# Reshaping a minibinder against a bacterial helix-turn-helix regulator

The target is a helix-turn-helix transcriptional regulator from bacteria.

Target sequence: MKSNISGCSVEEAMRLLGGRWRLLIASYLIDGPRRFNDLRRDMPGISQRSLTLDLRALEEAGLVKRTVYPTAPVKVEYELTPDGERLKPVVEVMKEFGLWVKGKAPD

Starting binder sequence: SFLERVYRRLRRLIRRGEPGEEAVVEDLDDLFDEEDDDDAVDAGAVLQQGVIEAPPDEAEDVLDRLYAELSQ

Backbone model:
Amino acid sequence: MKSNISGCSVEEAMRLLGGRWRLLIASYLIDGPRRFNDLRRDMPGISQRSLTLDLRALEEAGLVKRTVYPTAPVKVEYELTPDGERLKPVVEVMKEFGLWVKGKAPD
Amino acid sequence: SFLERVYRRLRRLIRRGEPGEEAVVEDLDDLFDEEDDDDAVDAGAVLQQGVIEAPPDEAEDVLDRLYAELSQ
Repeated sequence: MKSNISGCSVEEAMRLLGGRWRLLIASYLIDGPRRFNDLRRDMPGISQRSLTLDLRALEEAGLVKRTVYPTAPVKVEYELTPDGERLKPVVEVMKEFGLWVKGKAPD
Repeated sequence: SFLERVYRRLRRLIRRGEPGEEAVVEDLDDLFDEEDDDDAVDAGAVLQQGVIEAPPDEAEDVLDRLYAELSQ
């Protein structure tokens, strides 16, 4: 539990948000619930395996909630939990840094 | 159908041994990646997750019950 030592807090955040896709997934959930294929369409290049495993990791961390609606046909949606809403400012800072990175890309 | 193909893959995995989450998602990756029907994908995901969450000695029974429910 003593994970919040100097320098360790960034490491702890990366344990939850590491990899190419997790923070990007969270960014697409900011505006409301999404179905699995909504997220796949938003992220060309993500495999079903990667999306499944990363959604499970976010769910296990308590940042994403999976809801199965017992309709005919069945519907499954993913959304940020109240704890997951803490990712909104993180996404905004990352977006700003990403814009700076894009401005440096060679032509 | 897509749902039947997911069902068959999951049953094969169960009968070959206790499927772990990573093995299940890896085996089904090609089926899910080529399917664009949101309802089909959601139904398949219910089957997949049900197997992953089930105790190993109950996985086939859980799969069969879910498949019957989703096929109606």

All structures and binding effects here are computed rather than measured, and may be mistaken.

## Round 1: D39K/V41Y

The double replacement D39K/V41Y ranks far worse than the starting design, which remains the parent, the best design so far. In the parent's helix 3, D39 forms a salt bridge with target R35 and rests on target P73, while V41 lies against target F36 and N37.

The variant cannot be placed reliably on the target. Lysine may repel R35 and tyrosine may crowd the valine's site, but their effects cannot be separated.

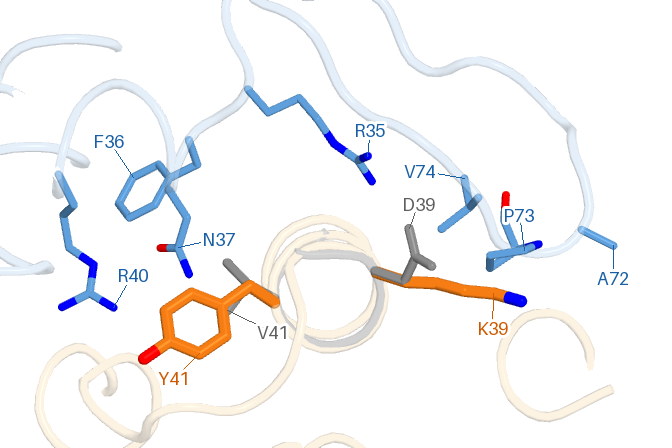
V41Y and D39K laid onto the parent's pose near target R35, F36, N37 and P73, with old side chains gray, new ones orange and target residues blue. These views use one predicted model apiece and draw its polar contacts as dashes; the description keeps to bonds found in a majority of the models.

## Round 2: E21A/F32L

With E21A/F32L, predicted affinity decreases, so the parent stays. In binder helix 2, alanine gives up E21's salt bridge with target R56 and its packing against target L53. In the binder's loop, leucine keeps F32's contacts with target R40 and Q48, although binder D29 loses its hydrogen bond to the backbone of target Q48. The missing charge pair is a plausible cost, but either replacement could contribute.

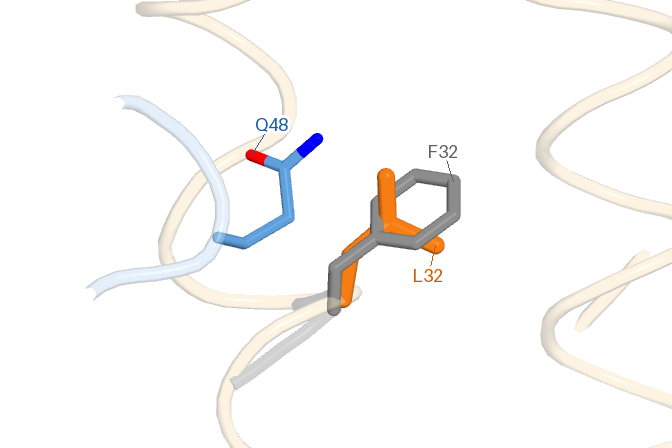
F32L beside target Q48.

## Round 3: D33Q/D38K

D33Q/D38K underperforms in silico and is dropped. Glutamine at loop position 33 preserves the hydrogen bonds to target R40 and Q48 but, being neutral, loses the salt bridge with R40. In helix 3, lysine pairs with target D38 and leans on target R35, where the old aspartate paired with target R41. Binder E26 and D36 also gain salt bridges, so the contacts do not clearly explain the decline.

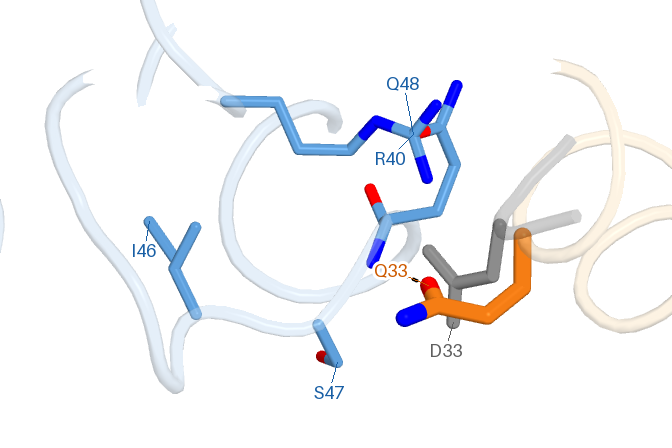
D33Q among target R40, S47 and Q48.

## Round 4: D36N/V46D

Computed binding goes down sharply with D36N/V46D, and neither replacement is kept. The parent's loop residue D36 pairs with target R41, and its V46, in helix 3, sits against target V74. No dependable bound structure emerges for the variant. Pressing a carboxylate against a nonpolar side chain costs it hydration, which may explain the result, though neutralizing D36 could also matter.

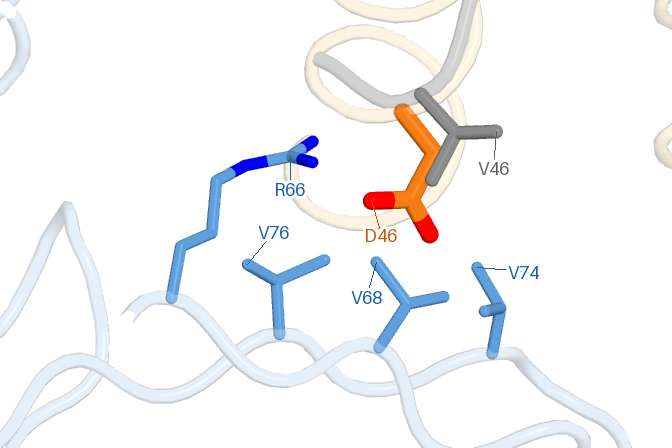
V46D superimposed on the parent's pose near target V68, V74 and V76.

## Round 5: D38E

D38E alone makes the design less likely to bind, by the model, and the parent stands. The longer acid in helix 3 forms salt bridges with target R35 as well as R41, but remains close to the like charge of target D38. Meanwhile, binder D36 loses its pairing with R41. Glutamate may simply rearrange partners without relieving the repulsion; why that should rank below aspartate is unclear.

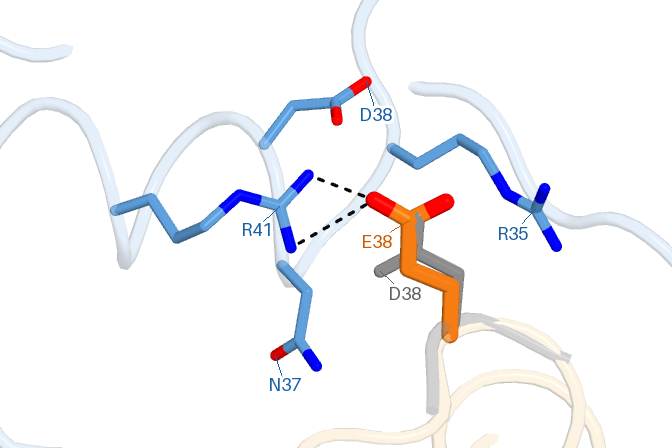
D38E with target R35, D38 and R41.

## Round 6: D39Y

The single replacement D39Y ranks worse and is set aside. Tyrosine still touches target P73 and lies against target R35, but it cannot reproduce aspartate's salt bridge with that arginine. Hydrogen bonding to target N37 also shifts from binder E35 to binder D38. The likely lesson is that packing is a poor substitute for a charge pair at this helix 3 position.

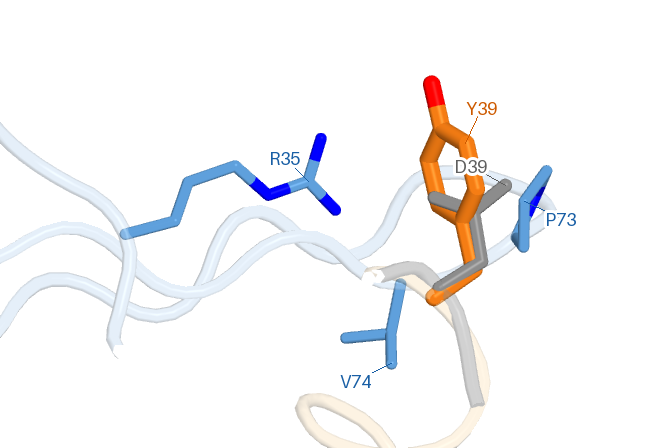
D39Y next to target R35 and P73.

## Round 7: D39E/Q48I

Predicted affinity decreases steeply for D39E/Q48I, leaving the parent in place. Glutamate retains the charge and the contact with target P73, yet loses the salt bridge to target R35, suggesting that length matters too. Further along helix 3, binder Q48 only grazes target Q48 and T52, and isoleucine finds no lasting contact. Binder D33 also loses hydrogen bonds to target R40 and Q48. Either replacement could be responsible.

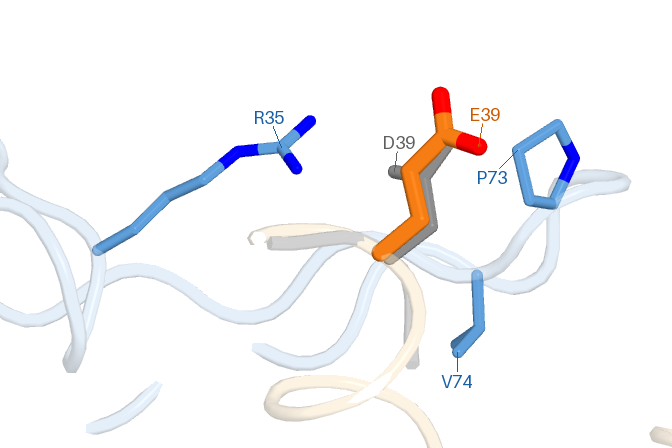
D39E near target R35, P73 and V74.

## Round 8: A45L

A45L outperforms the parent in silico and takes its place. The small alanine in helix 3 hardly reaches target R66. Leucine extends to the aromatic ring of target F36, and its backbone hydrogen-bonds to R66. Because this replacement comes alone, the gain belongs to it, probably because the larger nonpolar side chain fills space that alanine leaves open.

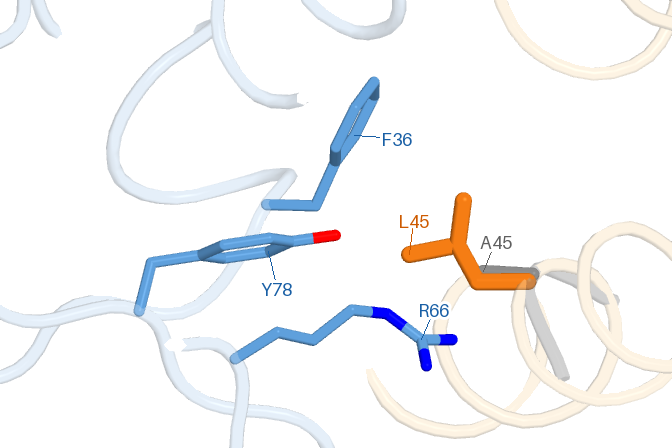
A45L among target F36, R66 and Y78.

## Round 9: D38N/Q49L

Computed binding goes up with D38N/Q49L, and both helix 3 replacements join A45L in the parent. Asparagine gives up the salt bridge with target R41, but hydrogen-bonds to target D38, formerly a like-charged neighbor, and rests against target R35. Leucine loses glutamine's hydrogen bond to target R56 while staying against target R66, which now also pairs with binder E53.

Relief of repulsion at 38 and nonpolar contact with the arginine's stalk at 49 are both plausible benefits, but neither is tested alone.

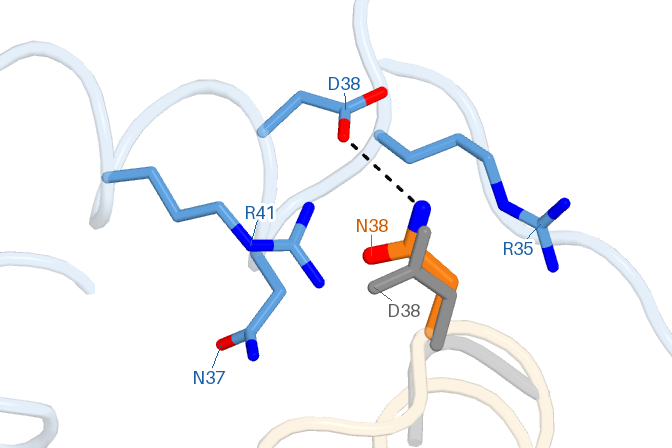
D38N facing target R35, D38 and R41.

## Round 10: A43R/L49R

By the model, A43R/L49R is far less likely to bind, and it is discarded. In the parent's helix 3, A43 just brushes target V74, while L49 lies along target R66. The variant's placement is too uncertain to read contacts from. Arginine at 49 would bring positive charge toward target R56 and R66, and arginine at 43 might be too bulky.

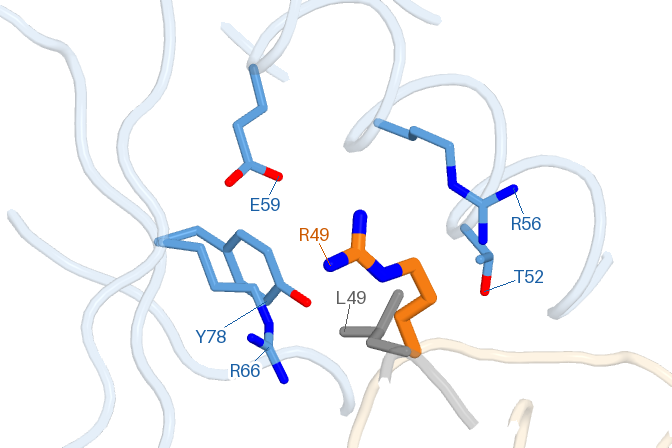
L49R overlaid on the parent's pose near target R56, E59 and R66.

## Round 11: E22N/E35Q

E22N/E35Q ranks about level with the parent, which is retained. In helix 2, asparagine loses E22's salt bridge with target R49 and only skims target L53. Loop residue 35 binds target N37 and R40 through its backbone, and glutamine preserves those bonds. Neither acidic charge seems essential, perhaps because exposed charges are already well satisfied by water.

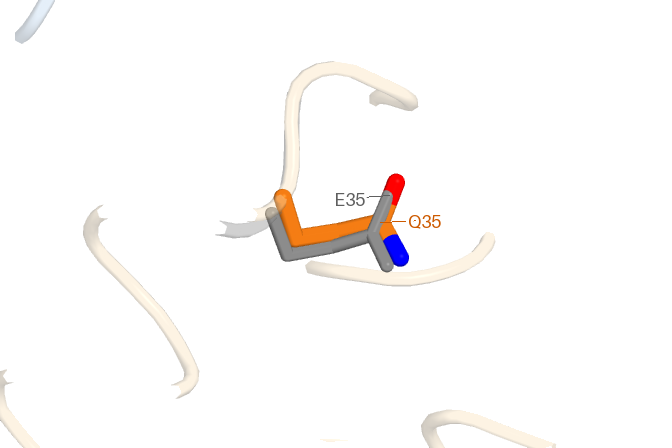
E35Q, with no target residue near enough to be drawn.

## Round 12: V41A/L49Q

Predicted affinity decreases with V41A/L49Q, so the parent keeps V41 and L49 in helix 3. Alanine loses valine's packing against target F36 and scarcely meets target N37. Restoring glutamine at 49 recovers the hydrogen bond to target R56, but binder E53 no longer pairs with target R66. The result is consistent with a preference for nonpolar bulk at either position or both.

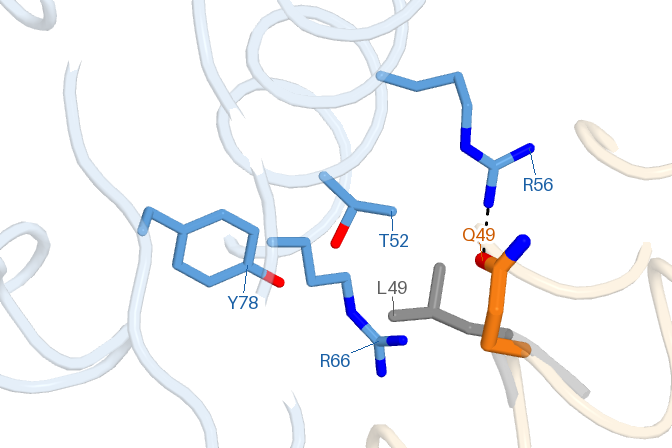
L49Q beside target R56 and R66.

## Round 13: Q48M/L49M

Q48M/L49M leaves computed binding essentially unchanged and is not adopted. In helix 3, M48 exchanges a hydrogen bond to target Q48 for packing against target Q48 and T52, and M49 reaches target R56 as well as R66. The binder's backbone bonds rearrange, and its D33 and D36 lose salt bridges with target R40 and R41. Gains and losses may cancel.

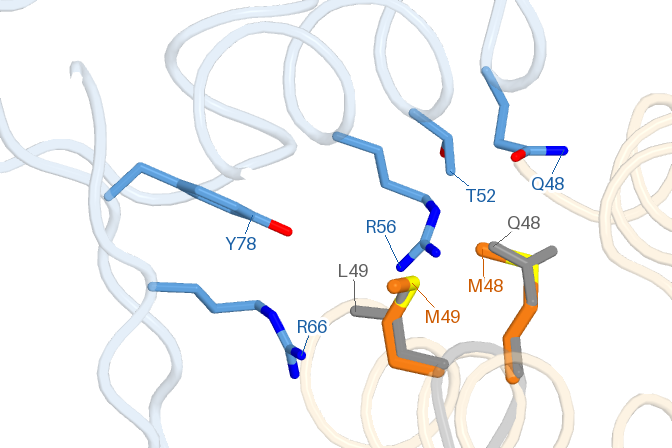
L49M and Q48M with target Q48, T52, R56 and R66.

## Round 14: E26D/D36E

In silico, E26D/D36E performs much like the parent, which carries on unchanged. In helix 2, the shorter aspartate turns a faint contact with target R49 into a salt bridge. In the loop, glutamate keeps a backbone bond to target R41 but loses the salt bridge there and the backbone bond to target N37. These changes may offset each other, or each may matter little.

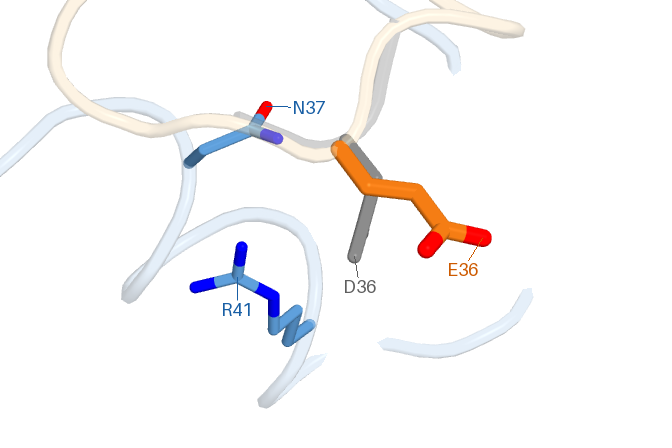
D36E near target N37 and R41.

## Round 15: E35D/Q48M

E35D/Q48M ranks better and becomes the parent. Methionine again settles against target Q48 and T52 in place of a hydrogen bond. Loop residue 35 largely withdraws from target N37 and R40, while the backbones of binder D33 and E34 bond to N37, and that of binder V25 to target Q48. Binder D33 and D36 lose their salt bridges.

Much of this also happens in round 13 without a gain. The difference could lie in adding D35 or keeping L49, so M48 cannot take sole credit.

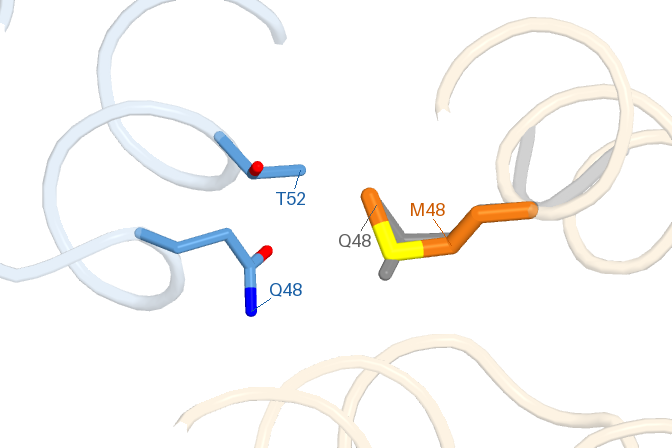
Q48M against target Q48 and T52.

## Round 16: F32L/L45I

With F32L/L45I, the design becomes much less likely to bind, by the model, and the parent stays. Loop residue 32 still touches target R40 and Q48 but loses its backbone bond to R40. In helix 3, isoleucine still meets target F36. Elsewhere, binder E21, V25 and D33 lose contacts.

F32L also appears in round 2's decline, so the aromatic ring may help position the loop. However, β-branched isoleucine suits helices less well than leucine and could share the blame.

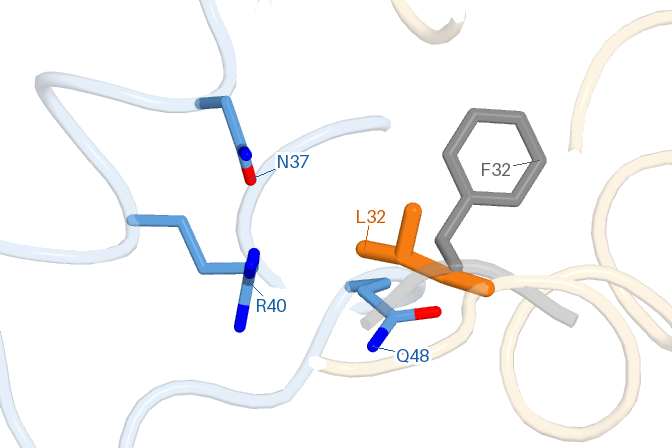
F32L among target N37, R40 and Q48.

## Round 17: E34R

Predicted affinity holds roughly steady with E34R, and the parent keeps E34. Arginine preserves this loop residue's backbone bonds to target N37 and R41 and its packing against target R40, adding packing and a hydrogen bond at R41. That a charge reversal is tolerated beside target arginines suggests this position works mainly through its backbone.

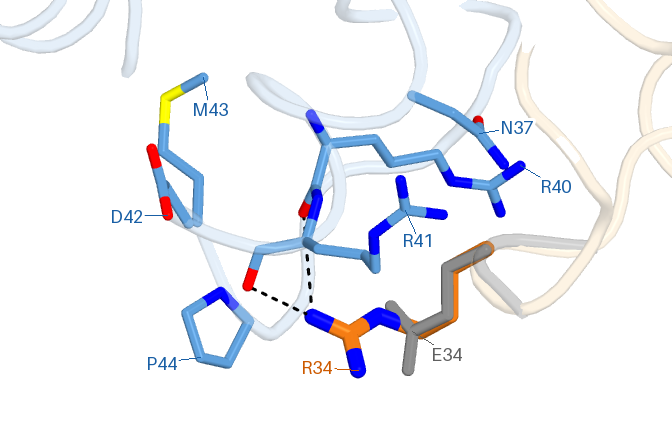
E34R alongside target N37, R40 and R41.

## Round 18: D39E/M48R

D39E/M48R underperforms by a wide margin in silico, and neither helix 3 replacement is carried forward. As in round 7, glutamate stays on target P73 but misses target R35. Arginine replaces methionine's packing with hydrogen bonds to target Q48 and T52, and binder E21 and V25 lose contact with target L53. D39E is the suspect common to both rounds, although it is never tested alone.

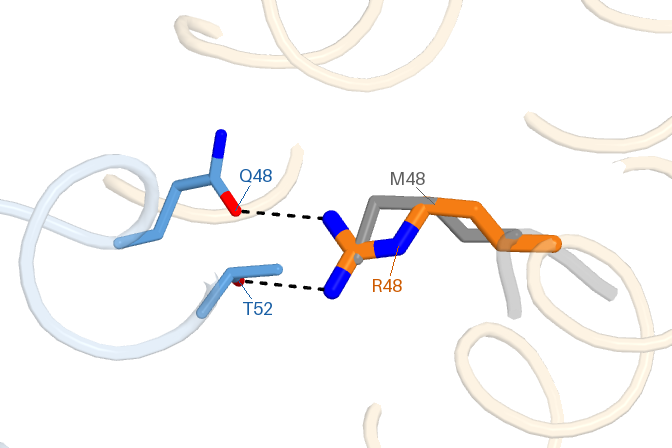
M48R next to target Q48 and T52.

## The final design: E35D/D38N/A45L/Q48M/Q49L

The best design overall is the parent from round 15. It ranks far better than the start, and its interface is predicted with confidence.

Final binder sequence: SFLERVYRRLRRLIRRGEPGEEAVVEDLDDLFDEDDDNDAVDAGLVLMLGVIEAPPDEAEDVLDRLYAELSQ

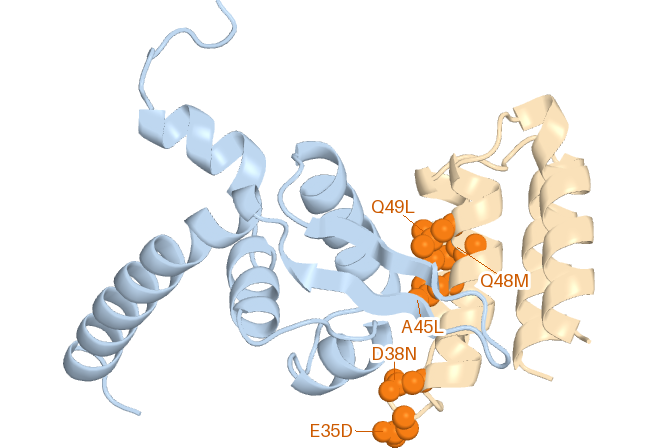
The whole final complex, with the target pale blue, the binder pale orange and the side chains of E35D/D38N/A45L/Q48M/Q49L as orange spheres.

## What this target wants from a binder

The predictions favor a nonpolar face on binder helix 3: V41 and L45 against target F36, V46 against target V74, M48 against target Q48 and T52, and L49 along target R66. Only leucine at 45 is shown to help on its own; support for the others comes from paired replacements.

Around that face, they favor well-placed acids. Binder D39 and D42 pair with target R35, E21 with target R56, and E53 with target R56 and R66, although D42 and E53 are never varied. Every variant lacking aspartate at 39 ranks lower. At binder position 38, next to the target's own D38, neutral asparagine appears preferable to either charge.

Binder V25 and D29 hold helix 2 against the region of target Q48 and R49. The loop that follows meets target N37, R40 and R41 largely through its backbone, and it tolerates several side-chain changes at 34 to 36, while F32 seems worth keeping.

The predictions argue against lengthening or neutralizing binder D39, shrinking or greatly enlarging V41, and putting charge into the nonpolar face at 46, 48 or 49, though most of these warnings rest on paired replacements.